Interviewer: The target is a bacterial sulfurtransferase, or possibly one domain of it: DLVVVESDEDVLLYETGHIPGAVKIDWHTDLNDPDQRDYIDGEAFAELLGSKGIGRETTVVVYGDKNNWWAAYALWVFSLFGHEDVRLLDGGRAKWIAEDRALTTDETVVTPAEYPVVDRIDTEIRAYKDD

The starting design is a 70-residue minibinder: LRDLIEMAEWLVERGDAFSYELAKMYLRMAERRERELEREGSPEARRELREIRELKRMLRRAIREYERNN

Co-folded model of the target and the binder:
Amino acid sequence: DLVVVESDEDVLLYETGHIPGAVKIDWHTDLNDPDQRDYIDGEAFAELLGSKGIGRETTVVVYGDKNNWWAAYALWVFSLFGHEDVRLLDGGRAKWIAEDRALTTDETVVTPAEYPVVDRIDTEIRAYKDD
Amino acid sequence: LRDLIEMAEWLVERGDAFSYELAKMYLRMAERRERELEREGSPEARRELREIRELKRMLRRAIREYERNN
Repeated sequence: DLVVVESDEDVLLYETGHIPGAVKIDWHTDLNDPDQRDYIDGEAFAELLGSKGIGRETTVVVYGDKNNWWAAYALWVFSLFGHEDVRLLDGGRAKWIAEDRALTTDETVVTPAEYPVVDRIDTEIRAYKDD
Repeated sequence: LRDLIEMAEWLVERGDAFSYELAKMYLRMAERRERELEREGSPEARRELREIRELKRMLRRAIREYERNN
């Protein structure tokens, strides 16, 4: 069970061509709460990931433009909620294109998944362990 | 790169341990990118280097302020 996520600085790139099957997560609008100037909360995270077909056990591979800067941000937010198997695609979007690999402009059809609401990891409370 | 520098400023403002660890991750990425750009040497690389160096300054500030307060 694997989902590929595209997270770019340039939000128009996903529609110009993305890895077949990749879903879009926008670092700015999807992963932040602008009203609280904070990361999203656990309910928003669960709703987001479920809407993208990502469950707690899903392997997530993130890539993006600009040397994976915002893909790394997404990976870090996943870590904030303890999502264990999240990885960066080596070389990001640029390397994928440079190697002439497949891209599509088709919108990815997603079958929603269930993602449990979990607490954010807090520095005053050690990272939660799923035991 | 400008949005990333603004995010680094936000990390200074937050000052929590999660933001501290993110700043350290980004600093390592910025240092790696800096070395790549220095080897390349093109006009485009020099422009990006200036932004990378500004990013590094903000990330180091976030790290230093957290360590000073904790």

Where do they meet?

Designer: The binder's first two helices cover an aromatic-rich target surface that includes Tyr39, Trp69, Trp70, Tyr73 and Trp76, with charged residues such as Glu9, Arg37 and Asp38 nearby. Every structure and outcome here comes from computation, not from an assay.

Interviewer: Each step mutates the incumbent, the best design so far. What happens with R14E and R33K?

Designer: They are predicted to destabilize the complex severely, so the starting design stays. Binder Arg14, in helix 1, forms a salt bridge with target Asp38, while binder Arg33, in helix 2, rests against target Asn67. The variant has no reliable placement. Putting glutamate beside Asp38 could cause repulsion, but the mutations aren't separated.

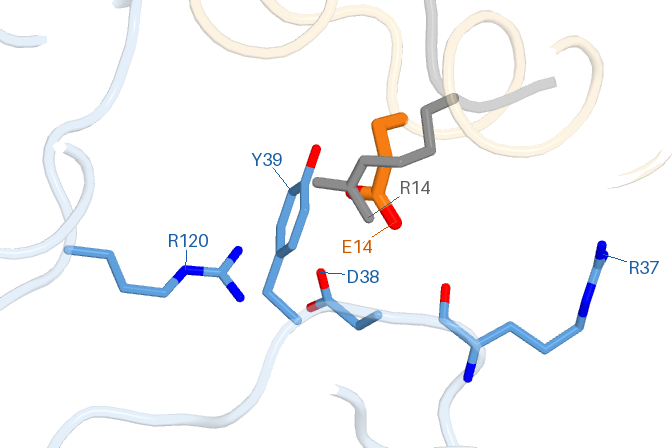
R14E overlaid on the earlier pose near target Arg37, Asp38, Tyr39 and Arg120, with the old side chain gray, the new orange and the target blue. In every panel, a dashed line is a polar contact in that particular model; the text goes by what most predictions agree on, which may be fewer bonds.

Interviewer: What about L1M and D3E?

Designer: This pair is predicted to stabilize the complex and becomes the incumbent. Binder residue 1 only grazes target Glu9 either way. In helix 1, Glu3 keeps the aspartate's packing on target Trp27 and Trp70 and now also lies against Glu9. Its extra length may position the charge better, though either mutation could be responsible.

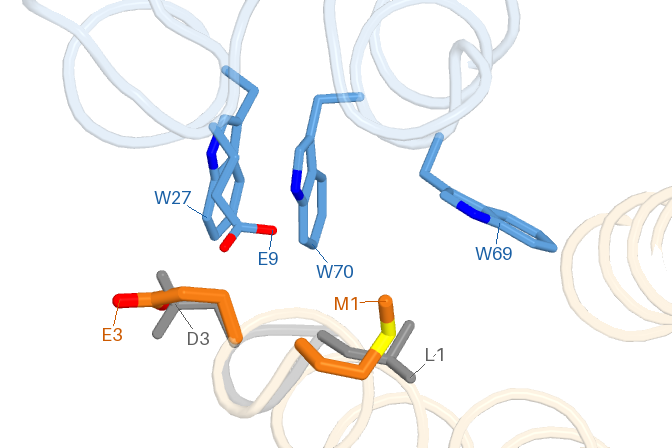
D3E and L1M with target Glu9, Trp27, Trp69 and Trp70.

Interviewer: And R14T with D16A?

Designer: The prediction is a less stable complex, so neither is kept. Threonine gives up the salt bridge to target Asp38 and the packing on Tyr39. Alanine, in the binder's loop, removes an acid near target Asp122, but any relief apparently falls short.

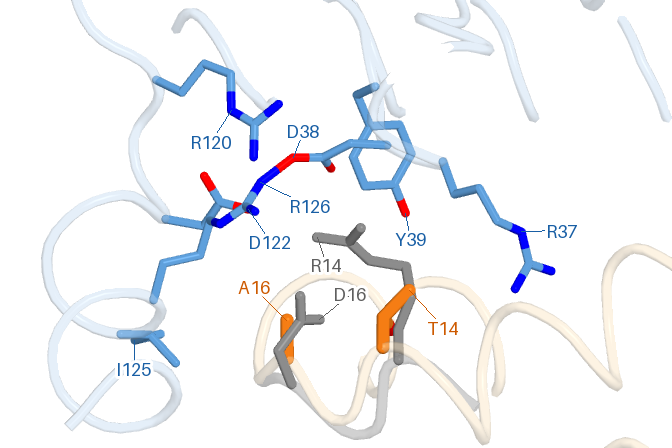
R14T and D16A with target Asp38, Tyr39, Asp122 and Arg126.

Interviewer: How does L22Q fare?

Designer: It is predicted to stabilize the complex greatly, making a new incumbent. Leucine here in helix 2 packs against target Tyr73 and Trp76. Glutamine keeps the Trp76 contact and adds a hydrogen bond to target Tyr39, while binder Phe18 gains contact with target Ile121. I infer that this spot rewards a side chain that can both pack and satisfy a polar neighbour.

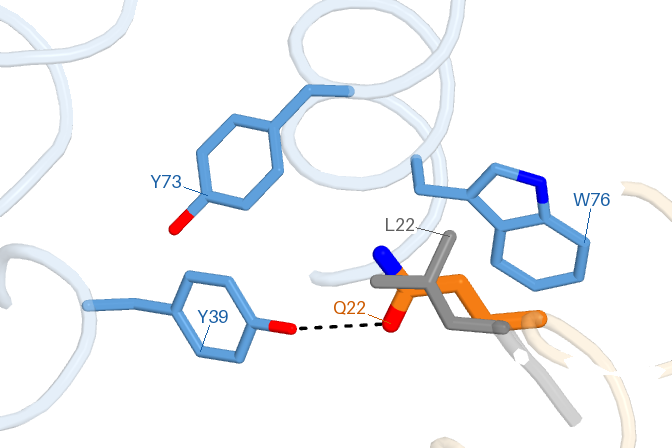
L22Q with target Tyr39, Tyr73 and Trp76.

Interviewer: What do R14L and F18L do?

Designer: Strong destabilization is predicted, and both are dropped. Binder Arg14 now pairs with target Asp38 and Asp122, which leucine cannot do. Binder Phe18, in helix 2, touches target Tyr39, Trp76, Leu80, Ile121, Asp122 and Ile125; leucine reaches only Trp76 and Leu80. Both losses could matter.

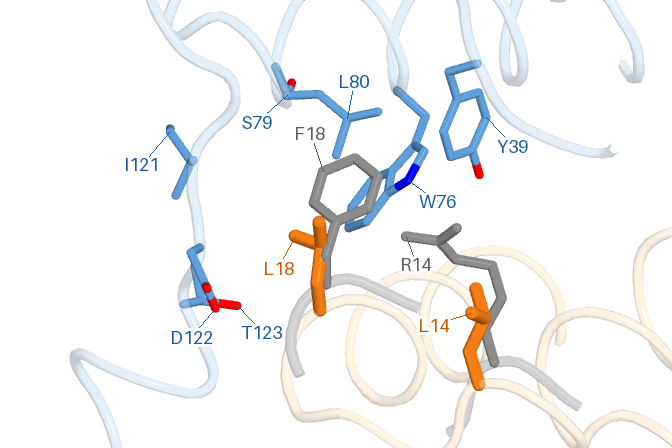
F18L and R14L with target Tyr39, Trp76, Leu80, Ile121 and Asp122.

Interviewer: Take L4R with L55F.

Designer: Together they are predicted to destabilize the complex sharply, leaving the incumbent in place. Arginine in helix 1 gains a salt bridge to target Glu9 but loses the leucine's contact with Trp70. Position 55, in helix 3, meets target Trp69 with either residue. Binder Arg32 also loses its bridge to target Asp90. A new charge pair is no guarantee of improvement.

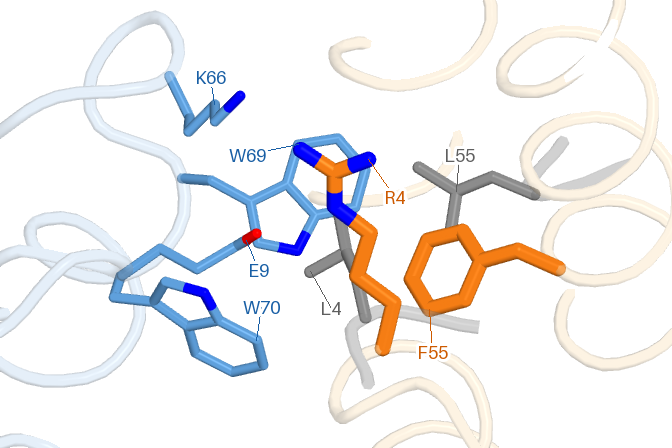
L4R and L55F with target Glu9, Lys66, Trp69 and Trp70.

Interviewer: What of F18M alone?

Designer: Predicted stability is about unchanged, and Phe18 stays. Methionine touches just target Leu80 and Arg120, but binder Trp10 gains a hydrogen bond to the target's Arg37 backbone, and binder Gln22 gains one to target Trp76. Those may compensate for the missing ring.

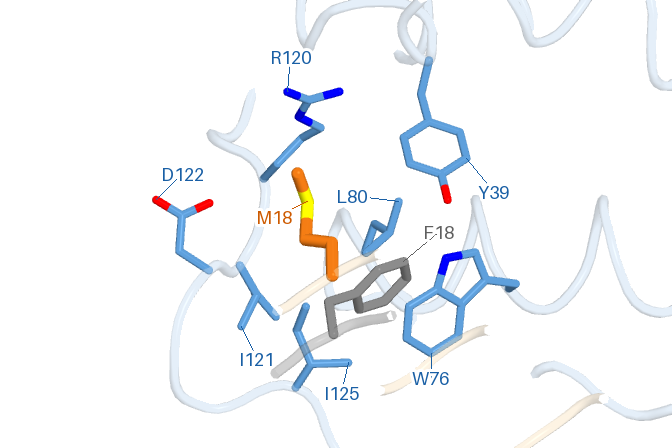
F18M with target Tyr39, Trp76, Leu80 and Arg120.

Interviewer: And D16P?

Designer: It is rejected, being predicted to destabilize the complex substantially. The acid near target Asp122 goes, but proline makes no lasting contact and the binder shifts, pulling its Phe18 off target Leu80 and Ile121. Proline's restricted backbone may distort the loop leading into helix 2.

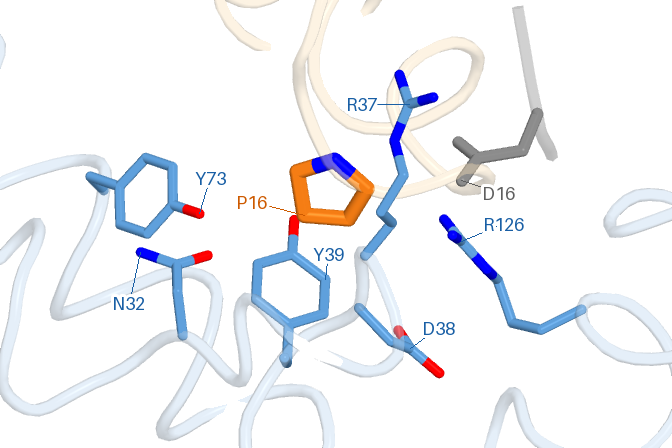
D16P near target Arg37, Asp38, Tyr39 and Arg126, with the old binder overlaid on the new pose.

Interviewer: What comes of R32H and N70H?

Designer: They are predicted to destabilize the complex, so the incumbent holds. Histidine, shorter and mostly neutral, loses the salt bridge from helix 2 to target Asp90. The binder's terminal residue merely brushes target Tyr128 in place of Lys129. The lost bridge is the likelier cause, though it isn't isolated.

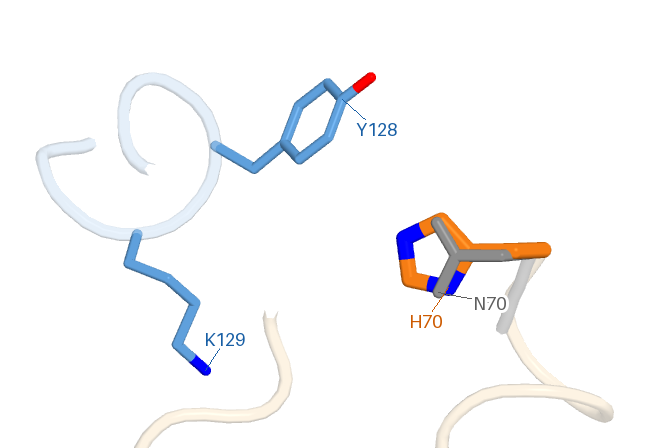
N70H with target Tyr128 and Lys129.

Interviewer: How about D16F?

Designer: A far less stable complex is predicted, and Asp16 remains. The variant cannot be placed with confidence, so contacts offer no explanation. A bulky hydrophobic ring may suit this loop's charged surroundings poorly.

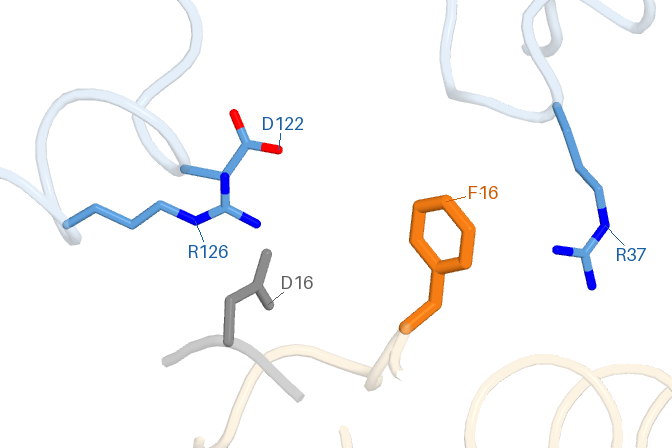
D16F overlaid on the earlier pose near target Arg37, Asp122 and Arg126.

Interviewer: And F18D?

Designer: That is predicted to destabilize the complex heavily and isn't kept. Aspartate holds none of the ring's contacts. The binder moves, and its Trp10 and Arg14 both let go of target Asp38. A short, charged side chain presumably fits badly in this largely hydrophobic patch.

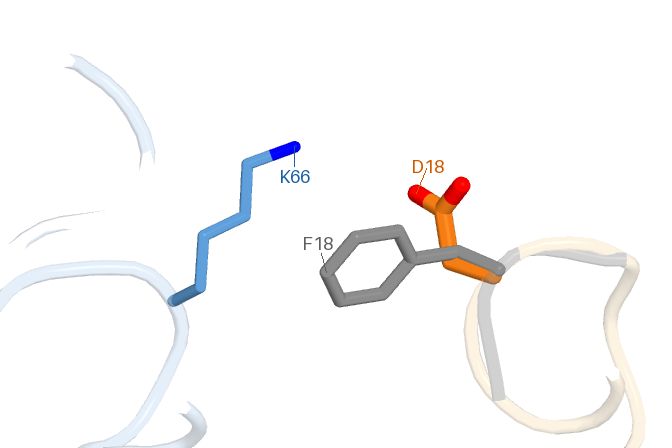
F18D with target Lys66, the old binder overlaid on the new pose.

Interviewer: What happens with M1L and F18A?

Designer: Predicted stability falls steeply, so both are discarded. Binder Leu1 loses only faint contacts, but Ala18 retains target Tyr39 alone and the pose changes. Emptying the space beside target Trp76 and Leu80 probably matters more, although the mutations come together.

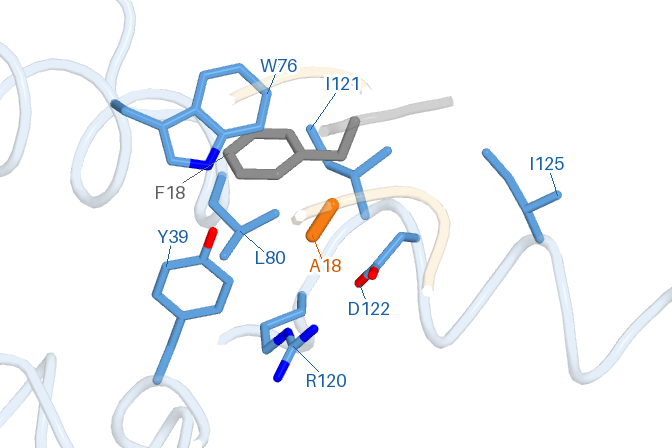
F18A with target Tyr39, Trp76, Leu80 and Ile121.

Interviewer: And F18Q with M25I?

Designer: The incumbent stays, as these are predicted to destabilize the complex markedly. Binder Gln18 touches only target Leu80, and Ile25, also in helix 2, keeps target Trp76 but loses Leu75. The binder shifts, breaking its bridges to target Asp90 and Asp122. Glutamine is near methionine in size, so its polarity may count against it, but M25I could contribute too.

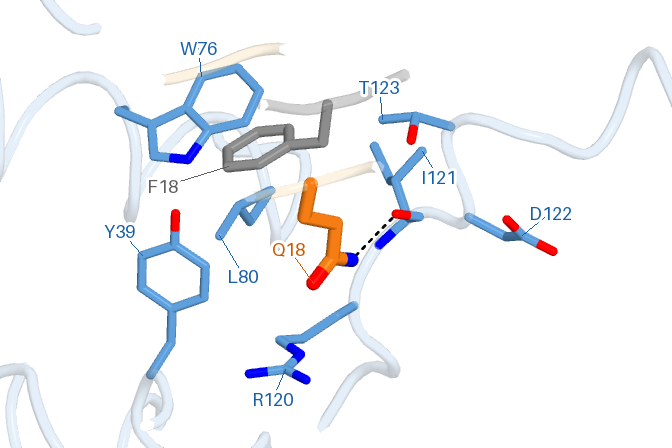
F18Q with target Tyr39, Trp76, Leu80 and Ile121.

Interviewer: What about E13Q and I52V?

Designer: They leave predicted stability much as it is and aren't adopted. Binder Gln13, in helix 1, loses the salt bridge to target Arg37, and Val52, in helix 3, no longer reaches target Trp69. Either these contacts matter little or the two effects cancel.

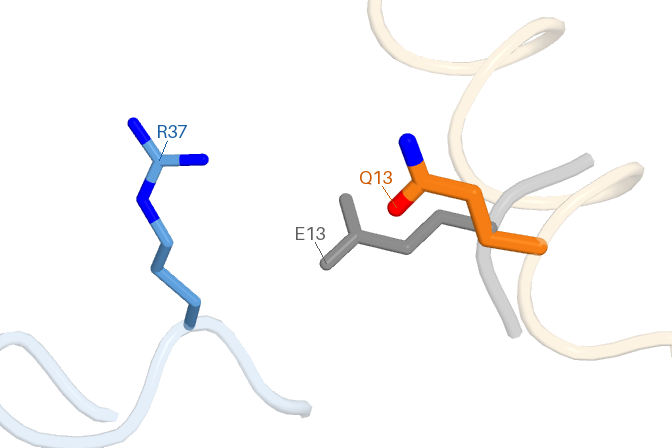
E13Q with target Arg37.

Interviewer: How do W10L and Y26I do?

Designer: They are predicted to destabilize the complex drastically, so both aromatics stay. Binder Trp10, in helix 1, lies against target Asp38 and Tyr39. Binder Tyr26, in helix 2, hydrogen-bonds to the target backbone at Trp69 and Tyr73. The replacements offer neither broad rings nor a hydroxyl, and no dependable pose emerges. I can't say which loss dominates.

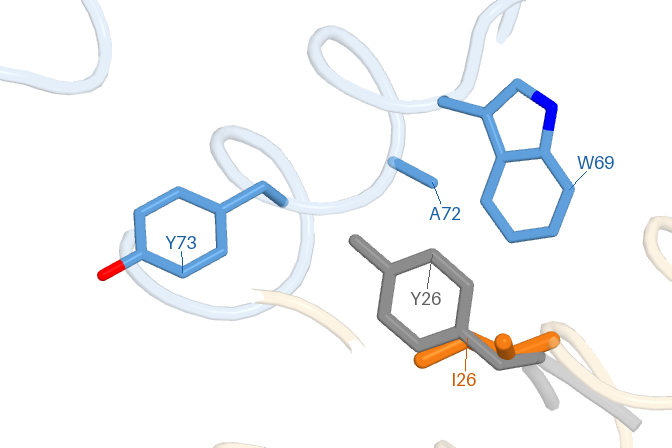
Y26I with target Trp69, Ala72 and Tyr73.

Interviewer: And L4V with I52V?

Designer: These are predicted to stabilize the complex, giving a new incumbent. Binder Val4 still packs against target Trp69 and Trp70, and binder Met1 settles onto Trp69, while Val52 and Tyr26 lose a contact and a hydrogen bond there, respectively. Valine at position 4 may allow a closer fit, but it is never tested alone, and the contacts don't clearly explain the gain.

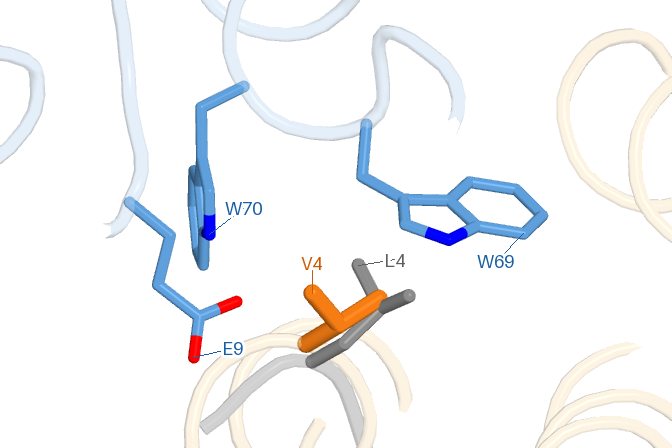
L4V with target Glu9, Trp69 and Trp70.

Interviewer: Which design is best overall?

Designer: The one carrying L1M, D3E, L4V, L22Q and I52V, predicted with a confident interface to form a far more stable complex than the start: MREVIEMAEWLVERGDAFSYEQAKMYLRMAERRERELEREGSPEARRELREVRELKRMLRRAIREYERNN

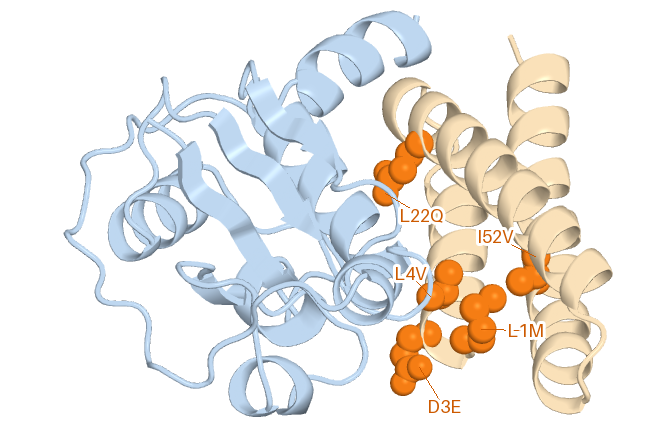
The whole final complex, with the target pale blue, the binder pale orange and side chains that differ from the start as orange spheres.

Interviewer: So what does this target want from a binder?

Designer: The predictions favor a sizeable hydrophobic residue at binder position 18, phenylalanine or methionine, near target Leu80, and glutamine at 22 to hydrogen-bond with target Tyr39 while packing on Trp76. They also favor keeping Asp16, which in the final model pairs with target Arg126.

Evidence from paired mutations is less certain. It supports a compact hydrophobic residue at binder position 4 against target Trp69 and Trp70, methionine and glutamate at 1 and 3, and aromatics at 10 and 26. It also supports arginines at 14 and 32, the former facing target Asp38 and Asp122 and the latter Asp90.

Avoid aspartate or, probably, a very small residue at binder position 18, proline or phenylalanine at 16, and trading hydrophobic packing for a salt bridge at 4.